Fitting a minibinder to a proline-rich surface on an Abyssibacter phosphatase

A surface rich in proline, leucine and alanine gives a binder little to grip by charge. Proline has no backbone NH to donate, so a partner must largely match nonpolar shapes while satisfying the polar groups between them. That was the problem on this Abyssibacter phosphatase, possibly one domain of a larger protein, where the site combined a helical face with the C-terminal tail.

Target sequence: MSEALAAIRQYRRLGEHLHSAGQPTAAQLDQLGEAGIGLVINLALTDSDHAVPDEAQRLQAQGIVYSHQPIDFDAPSRAHLDRLGQTLSAHAQTSTLVHCAYNMRVSAMLFMHRVRHLHIAPAVALPDLLALWTPTGPWRALIDEVLVEQGHSPLPPNG

Starting 90-residue minibinder: NELFEEFGLSPKEQKYFLKLAKRAEKRGVSRDTVYLLARYFLSQSKDNEEYKTIADLLKGFKDWMEDMLGFDLDDDDDDDDDFDFDSFLN

Co-folded model of the target and the binder:
């Protein structure tokens, strides 16, 4: 674990090979290979806050696989979760950074991935999500759908 | 304890919560995780009319947390204690 990774905005480590964060700066992107990252998945839109236009080129120059899977914040879907899961499964032994602008999309998607695909108990996965935000709107709806599908109660209803 | 003061738990309600946390800890769930989940549940549910009292909230929290964990804390009885969550807050 390098100090370089921990300096990225909203960084959280979720497992031996799984790192989440908000948007790295250009300088931080240039350090990812030396920090041991072999895959970067970006869920932010191209025009999101703090976007680095040449992110793909900076990562590819270091031999890092780059996958841009943009998610409109207002329209998360099961298809987004499925695509993210397929990429993570194909690279399960590769140290991976999943990022967006502020780790809101990523933390919600990785919560669902950890519960649905990695079979981590929701109570164990939930602190990593709640440290960053309490999902609302379509994110809350998708999370509740995944929880119920996996045989769990939804998150507590708003009072 | 800030959780107990924030939500106004009686001494009996505090004992209920501490027993719940102790049993969760024996099953590998840190006390920090239990407190975080309780704070979240209580804050989200405090205005829910289904829960008329703090005791109701705590019983709801136990049920919700057990479901989120995937196991019942009543049944993990390595503890010599005959503690009955179902009746303790009546």
């Amino acid at each position: 674990m390098s100090e370089a990774l921990a300096a990225i905005r909203q960084y959280r480590r979720l497992g031996e090979h799984l790192h989440s964060a908000g948007q790295p700066t250009a300088a931080q992107l240039d350090q990812l290979g030396e920090a041991g990252i072999g895959l970067v998945i970006n869920l932010a839109l191209t025009d999101s806050d703090h976007a680095v236009p040449d992110e793909a080129q900076r990562l590819q120059a270091q031999g890092i696989v780059y996958s841009h899977q943009p998610i409109d914040f207002d329209a998360p879907s099961r298809a987004h979760l499925d695509r993210l899961g397929q990429t993570l499964s194909a690279h399960a032994q590769t140290s991976t950074l999943v990022h967006c602008a502020y780790n809101m999309r990523v933390s919600a998607m990785l919560f669902m991935h950890r519960v649905r695909h990695l079979h981590i108990a929701p109570a164990v996965a939930l602190p990593d999500l709640l440290a960053l935000w309490t999902p609302t709107g379509p994110w809350r709806a998708l999370i509740d759908e995944v929880l119920v599908e996996q045989g769990h109660s939804p998150l507590p209803p708003n009072g | 304890n800030e959780l107990f003061e924030e939500f106004g738990l009686s001494p009996k309600e505090q004992k209920y919560f501490l027993k719940l946390a102790k049993r969760a800890e024996k099953r590998g769930v840190s006390r920090d995780t239990v407190y975080l989940l309780a704070r979240y549940f209580l804050s989200q549910s405090k205005d829910n009319e289904e829960y008329k009292t703090i005791a109701d909230l705590l019983k709801g929290f136990k049920d919700w947390m057990e479901d989120m964990l995937g196991f019942d804390l009543d049944d993990d009885d390595d503890d010599d204690d005959d503690f009955d969550f179902d009746s303790f807050l009546n």

All structures and binding effects here were predicted by computation, and none was measured.

Binder helix 3 laid Leu36 and Leu37 against the target helix, while Tyr40, Phe41 and Gln44 gathered around target Pro156 in the tail. From helix 4, Trp64 spanned target Leu126 and Pro156 and hydrogen-bonded to the Pro154 backbone, with binder residues 67 to 69 meeting the start of the helix and tail. Each round altered the working design, the best so far. Below, substituted residues are always the binder's, and their contact partners are the target's.

Round 1 tried D67N/M68L. Asp67 had hydrogen-bonded to His152 and Ser153, while Met68 lay against Pro122, Ala123 and Ser153. The ranking was essentially unchanged, so the starting design stayed. Asn67 preserved the hydrogen bonds, and Leu68 kept the backbone bond to Ala123 while trading Ser153 for His152. A negative charge at 67 appeared dispensable.

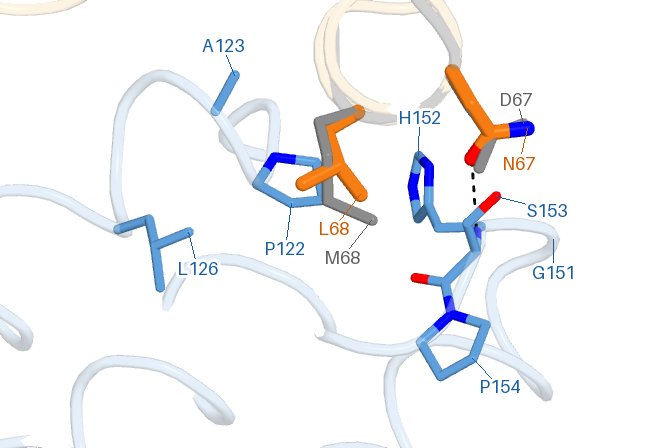
D67N/M68L near target Pro122, Ala123, His152 and Ser153, with old side chains gray, new ones orange and target residues blue. In every panel, a dashed line is a polar contact in that particular model; the description keeps to bonds found in a majority of the models.

Round 2 combined F17Y/L69F. Phe17 had no lasting target contact, and Leu69 rested on Ala123. The variant scored far below the working design. Tyr17 stayed off the interface and Phe69 reached Val124, but binder Leu37 lost Ala123 and Met68 lost its backbone bond there. A rigid ring may have crowded this corner, although an internal effect of Tyr17 could not be excluded.

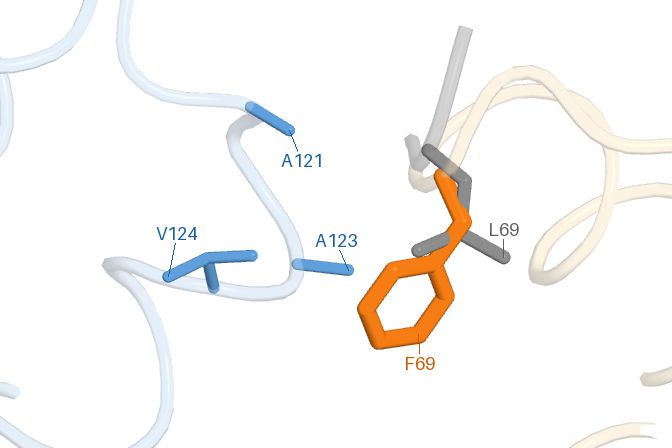
L69F beside target Ala121, Ala123 and Val124.

In round 3, Y40F/D67A changed the tyrosine bridging Leu130 and Pro156 and the aspartate bonded to His152 and Ser153. This pair ranked lower. Phe40 added Leu126 and Leu155 to its contacts, whereas Ala67 only grazed its neighbors. The missing hydrogen bonds at 67 seemed the likelier cost.

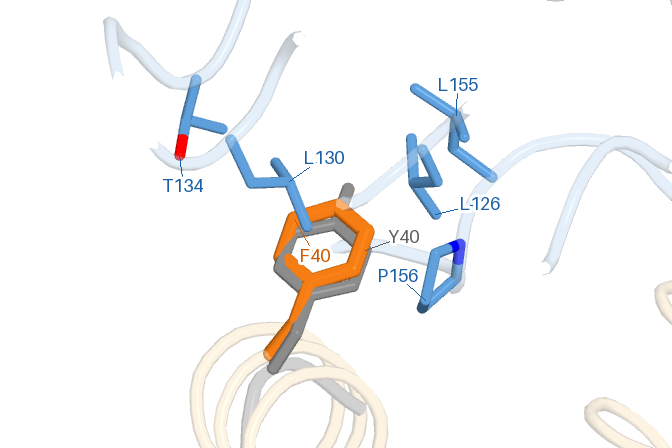
Y40F among target Leu126, Leu130, Leu155 and Pro156.

L36I/L37F came in round 4. Leu36 had covered Pro127 and Leu130, and Leu37 had covered Ala123 and Leu126. The modelled interaction got much weaker. Ile36 gained Ala131 and Phe37 moved from Ala123 to Pro127, but the whole binder shifted, with Phe41 leaving Pro156 and Trp64 losing Leu126 and its Pro154 bond. Shape evidently mattered beyond hydrophobicity.

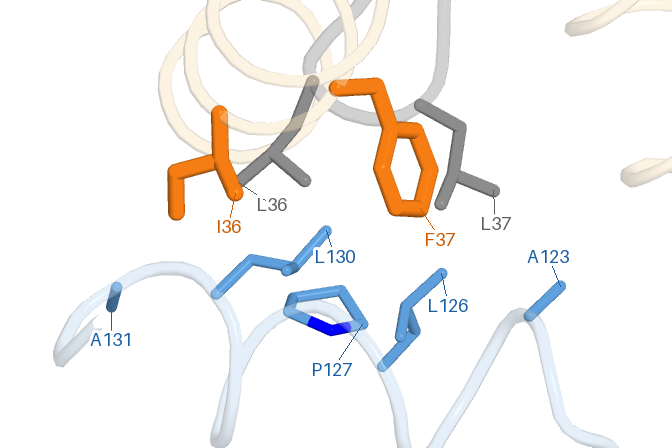
L36I/L37F against target Ala123, Leu126, Pro127 and Leu130.

Round 5 introduced D47K/D67L, replacing one aspartate that touched the terminal Gly159 and another bonded to His152 and Ser153. It ranked far worse, and the binder could no longer be placed reliably. Leucine cannot make side-chain hydrogen bonds to Ser153, a plausible cause, though the charge reversal at 47 may have contributed.

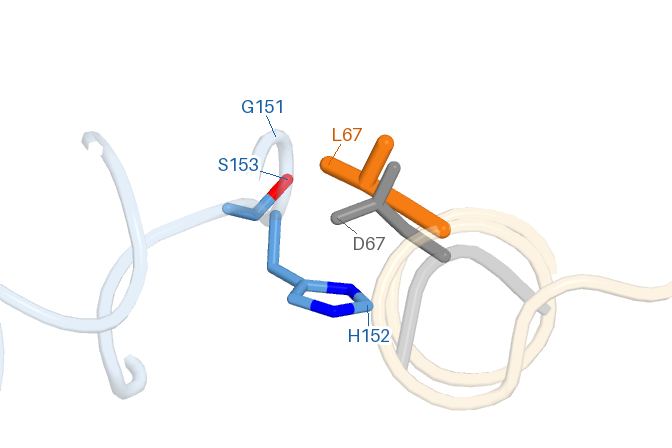
D67L overlaid on the working design's pose, near target His152 and Ser153.

Round 6 paired S10T/L36A. Ser10 lay away from the interface, while Leu36 sat on Pro127 and Leu130. The result underperformed badly in silico. Thr10 made no steady contact, Ala36 merely brushed Pro127, and binder Trp64 lost its Pro154 bond. Alanine was probably too short to cover this patch.

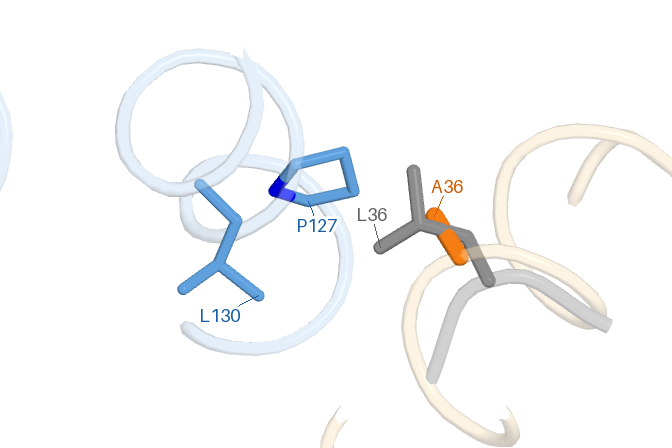
L36A facing target Pro127 and Leu130.

For round 7, F41L/Q44L replaced two residues that leaned on Pro156, with Gln44 also forming a backbone bond to Gly159. The design ranked much lower and had no dependable binding geometry. Aromatic faces stack well against proline rings, so losing Phe41 may have hurt, but its effect could not be separated from that of Leu44.

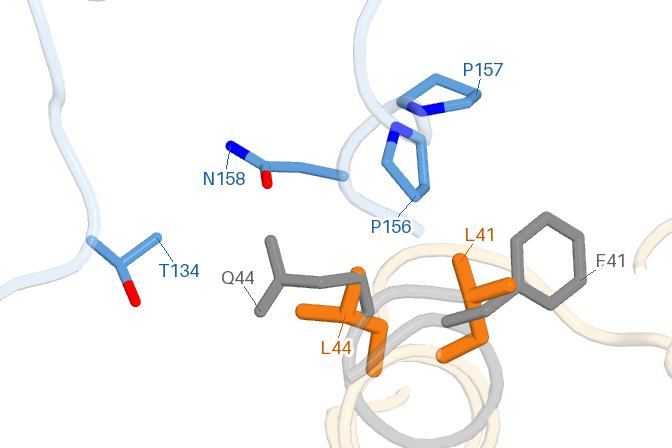
F41L/Q44L overlaid on the working design's pose, near target Pro156 and Pro157.

Round 8 tested D47N/N48F in the loop after helix 3. Asp47 had touched Gly159, and Asn48 had only skimmed Pro157 and Gly159. The variant scored about level and was not kept. Asn47 lost steady contact as Phe48 settled onto Pro157, so the changes may have offset each other or simply mattered little.

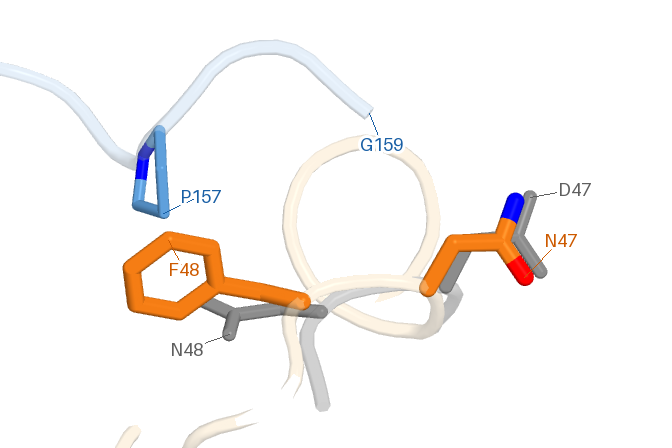
D47N/N48F near target Pro157 and Gly159.

Round 9 made Q44F/S45W, where Gln44 had met Pro156 and Gly159 and Ser45 had lightly touched Pro156. Predicted binding became far weaker, with no trustworthy placement of the binder. Two large rings at the end of helix 3 may have left the tail too little room.

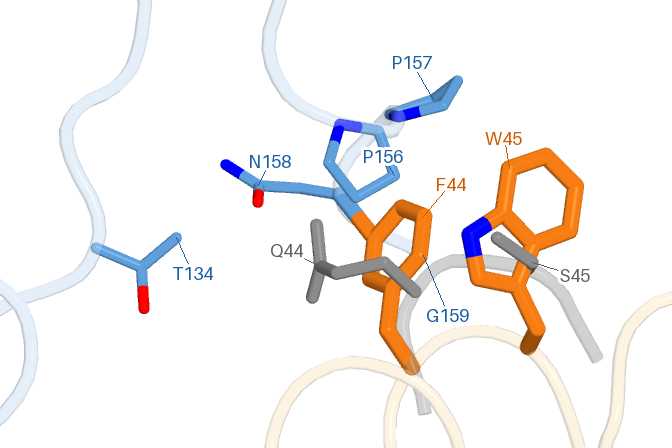
Q44F/S45W near target Pro156, Pro157 and Gly159.

Next, round 10 applied L37M/Y40D. Leu37 had contacted Ala123 and Leu126, and Tyr40 had contacted Leu130 and Pro156. This ranked far below the working design, and the arrangement of the complex became uncertain. Burying a carboxylate between leucine and proline is costly, making Asp40 the stronger suspect, though Met37 was never tested alone.

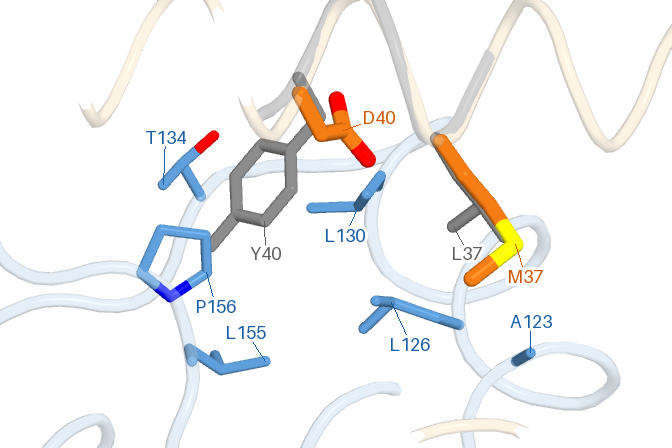
L37M/Y40D overlaid on the working design's pose, near target Ala123, Leu126, Leu130 and Pro156.

Round 11 brought N1S/S45A. Asn1 had no regular target partner, and Ser45 sat at the fringe of Pro156. The variant ranked higher and became the working design. Ser1 stayed clear of the target and Ala45 only brushed Pro157, so the contacts did not explain the gain. Alanine's preference for helices might have steadied helix 3.

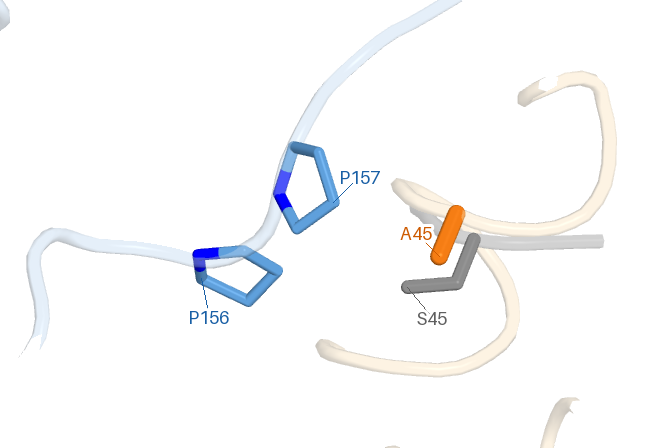
S45A beside target Pro156 and Pro157.

On that background, round 12 tried D67E/L69E. Asp67 still bonded to His152 and Ser153, and Leu69 still rested on Ala123. The pair scored far lower, leaving no credible docked arrangement. Glutamate may have overshot the hydrogen-bonding position at 67, while at 69 it put a charge beside a nonpolar patch.

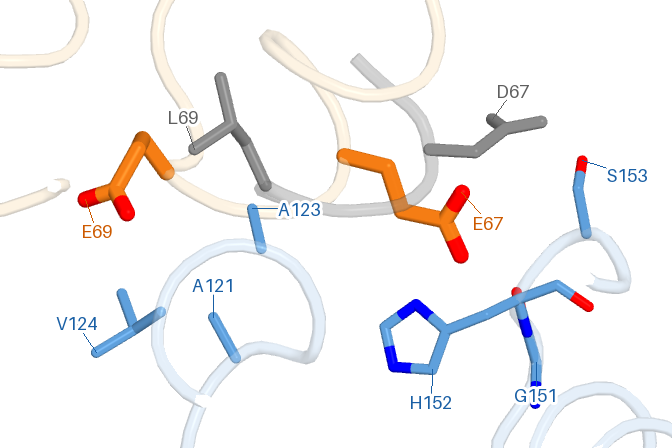
D67E/L69E overlaid on the working design's pose, near target Ala123, His152 and Ser153.

Round 13 used L36I/F41S, altering the leucine on Pro127 and Leu130 and the phenylalanine on Pro156. It underperformed by a wide margin in silico, and the binder's position was unresolved. Serine could hardly replace a ring against proline, and isoleucine, which branches close to the backbone, may have fitted poorly here and in round 4.

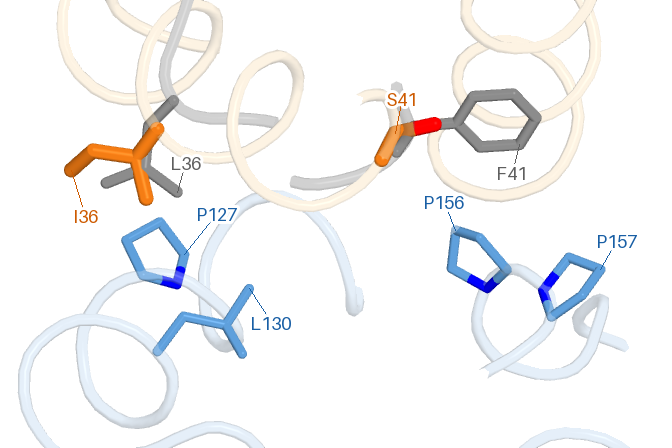
L36I/F41S near target Pro127, Leu130 and Pro156.

In round 14 the substitutions were N48H/M65L. Asn48 by then lay against Pro157, while Met65 had no stable target contact. The modelled interaction got stronger, and both were carried forward. His48 stayed on Pro157, and Leu65 came just within reach of Ala123. Leucine may have supported helix 4, or histidine may have suited the proline, though the ring tried in round 8 had brought no net gain.

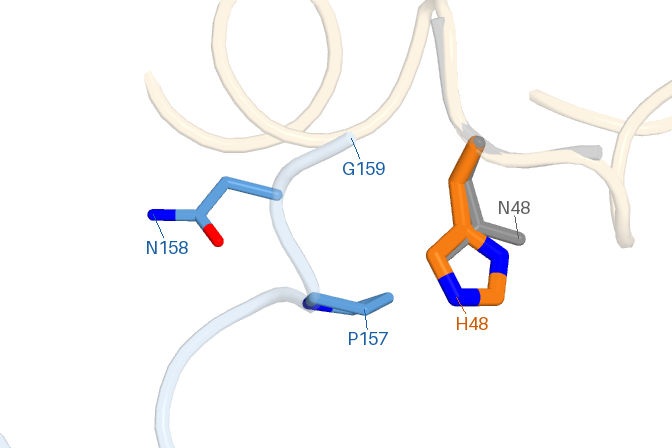
N48H near target Pro157, Asn158 and Gly159.

Round 15 examined L37Q/D67G, replacing the leucine on Ala123 and Leu126 and the aspartate at His152 and Ser153. It ranked much worse. Gln37 kept both neighbors and added a hydrogen bond to the Ala123 backbone, but Gly67 retained only its backbone bond to His152. Binder Leu36 also lost Leu130, and Met68 lost its packing against Ala123. The new bond apparently could not offset looser packing and the missing side chain at 67.

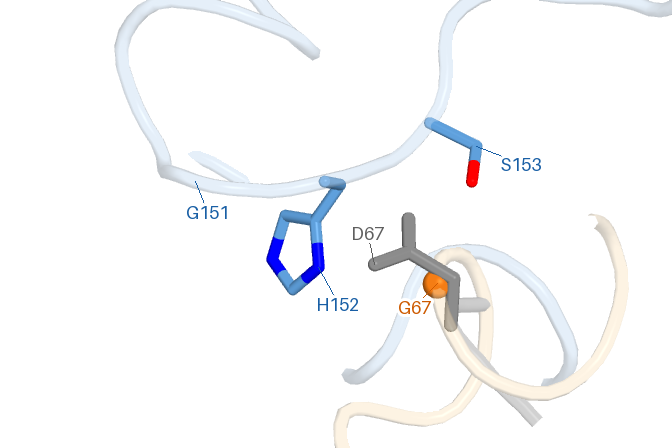
D67G beside target Gly151, His152 and Ser153.

Round 16 took L37Q/D47E, with Leu37 starting on Ala123 and Leu126 and Asp47 only just reaching Gly159. The variant scored far below the working design and could not be positioned with confidence. Since the change at 47 was conservative and peripheral, a polar amide on the nonpolar target helix was the likelier problem.

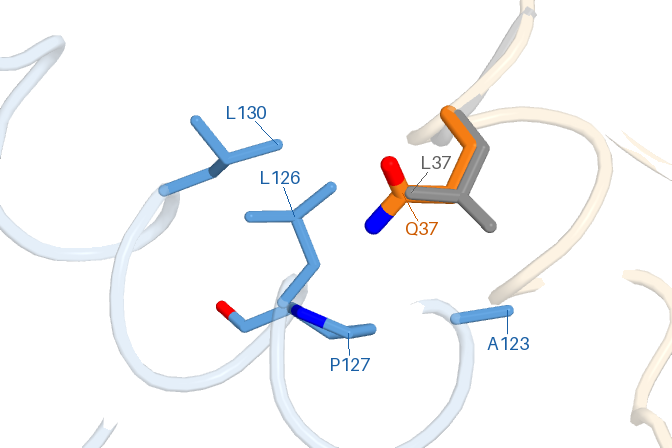
L37Q overlaid on the working design's pose, near target Ala123 and Leu126.

Round 17 tested D67S/L69M. Asp67 had been hydrogen-bonded to His152 and Ser153, and Leu69 had been against Ala123. This variant outperformed the working design in silico and replaced it. Ser67 kept the bond from its backbone to His152 and bonded to both the backbone and side chain of Ser153, while Met69 lightly touched Ala121 and Ala123. Serine may have supplied those bonds without the cost of desolvating a charge, and flexible methionine may have eased the corner. Neither was tested alone.

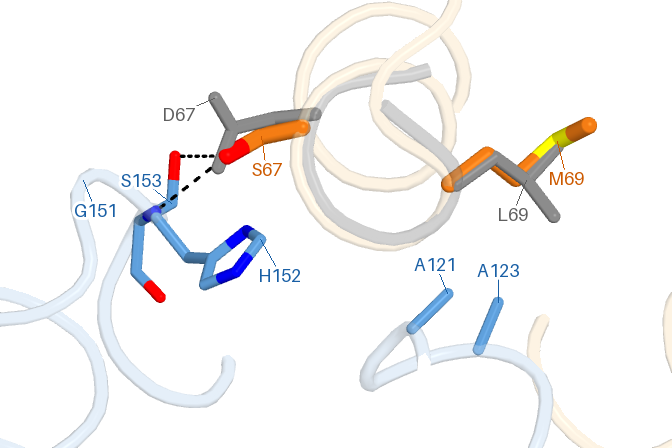
D67S/L69M near target Ala121, Ala123, His152 and Ser153.

That variant was the best overall, carrying N1S/S45A/N48H/M65L/D67S/L69M. It ranked far above the start, and its interface was predicted with confidence.

Final design: SELFEEFGLSPKEQKYFLKLAKRAEKRGVSRDTVYLLARYFLSQAKDHEEYKTIADLLKGFKDWLESMMGFDLDDDDDDDDDFDFDSFLN

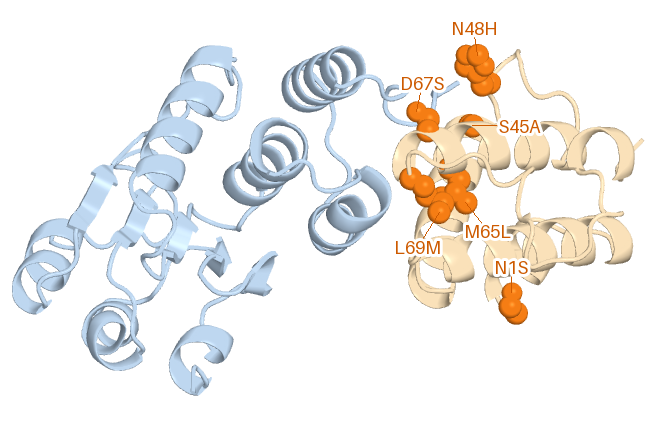
The final complex, with the target pale blue, the binder pale orange and side chains that differ from the start as orange spheres.

For this target, the predictions favored a closely fitted nonpolar center. Binder Leu36 and Leu37 covered target Ala123, Leu126, Pro127 and Leu130, and every variant replacing either ranked far lower. Target Pro156 was surrounded by the aromatic Tyr40, Phe41 and Trp64 together with Gln44, all worth retaining, although Trp64 was never varied. Binder Met68 covered target Pro122 and Ala123, where leucine also appeared tolerable.

At the edges, the predictions favored a short hydrogen-bonding side chain at binder position 67 facing target Ser153, whether serine, aspartate or asparagine. They also favored a small residue at 45 and a flexible nonpolar one at 69, and the best design had His48 against target Pro157 and Leu65 in helix 4. The things to avoid were polar or charged groups in the nonpolar center, large rings at 37, 44, 45 or 69, and a residue at 67 that was too long or lacked a polar side chain. Because the substitutions came in pairs, each of these preferences remains an inference.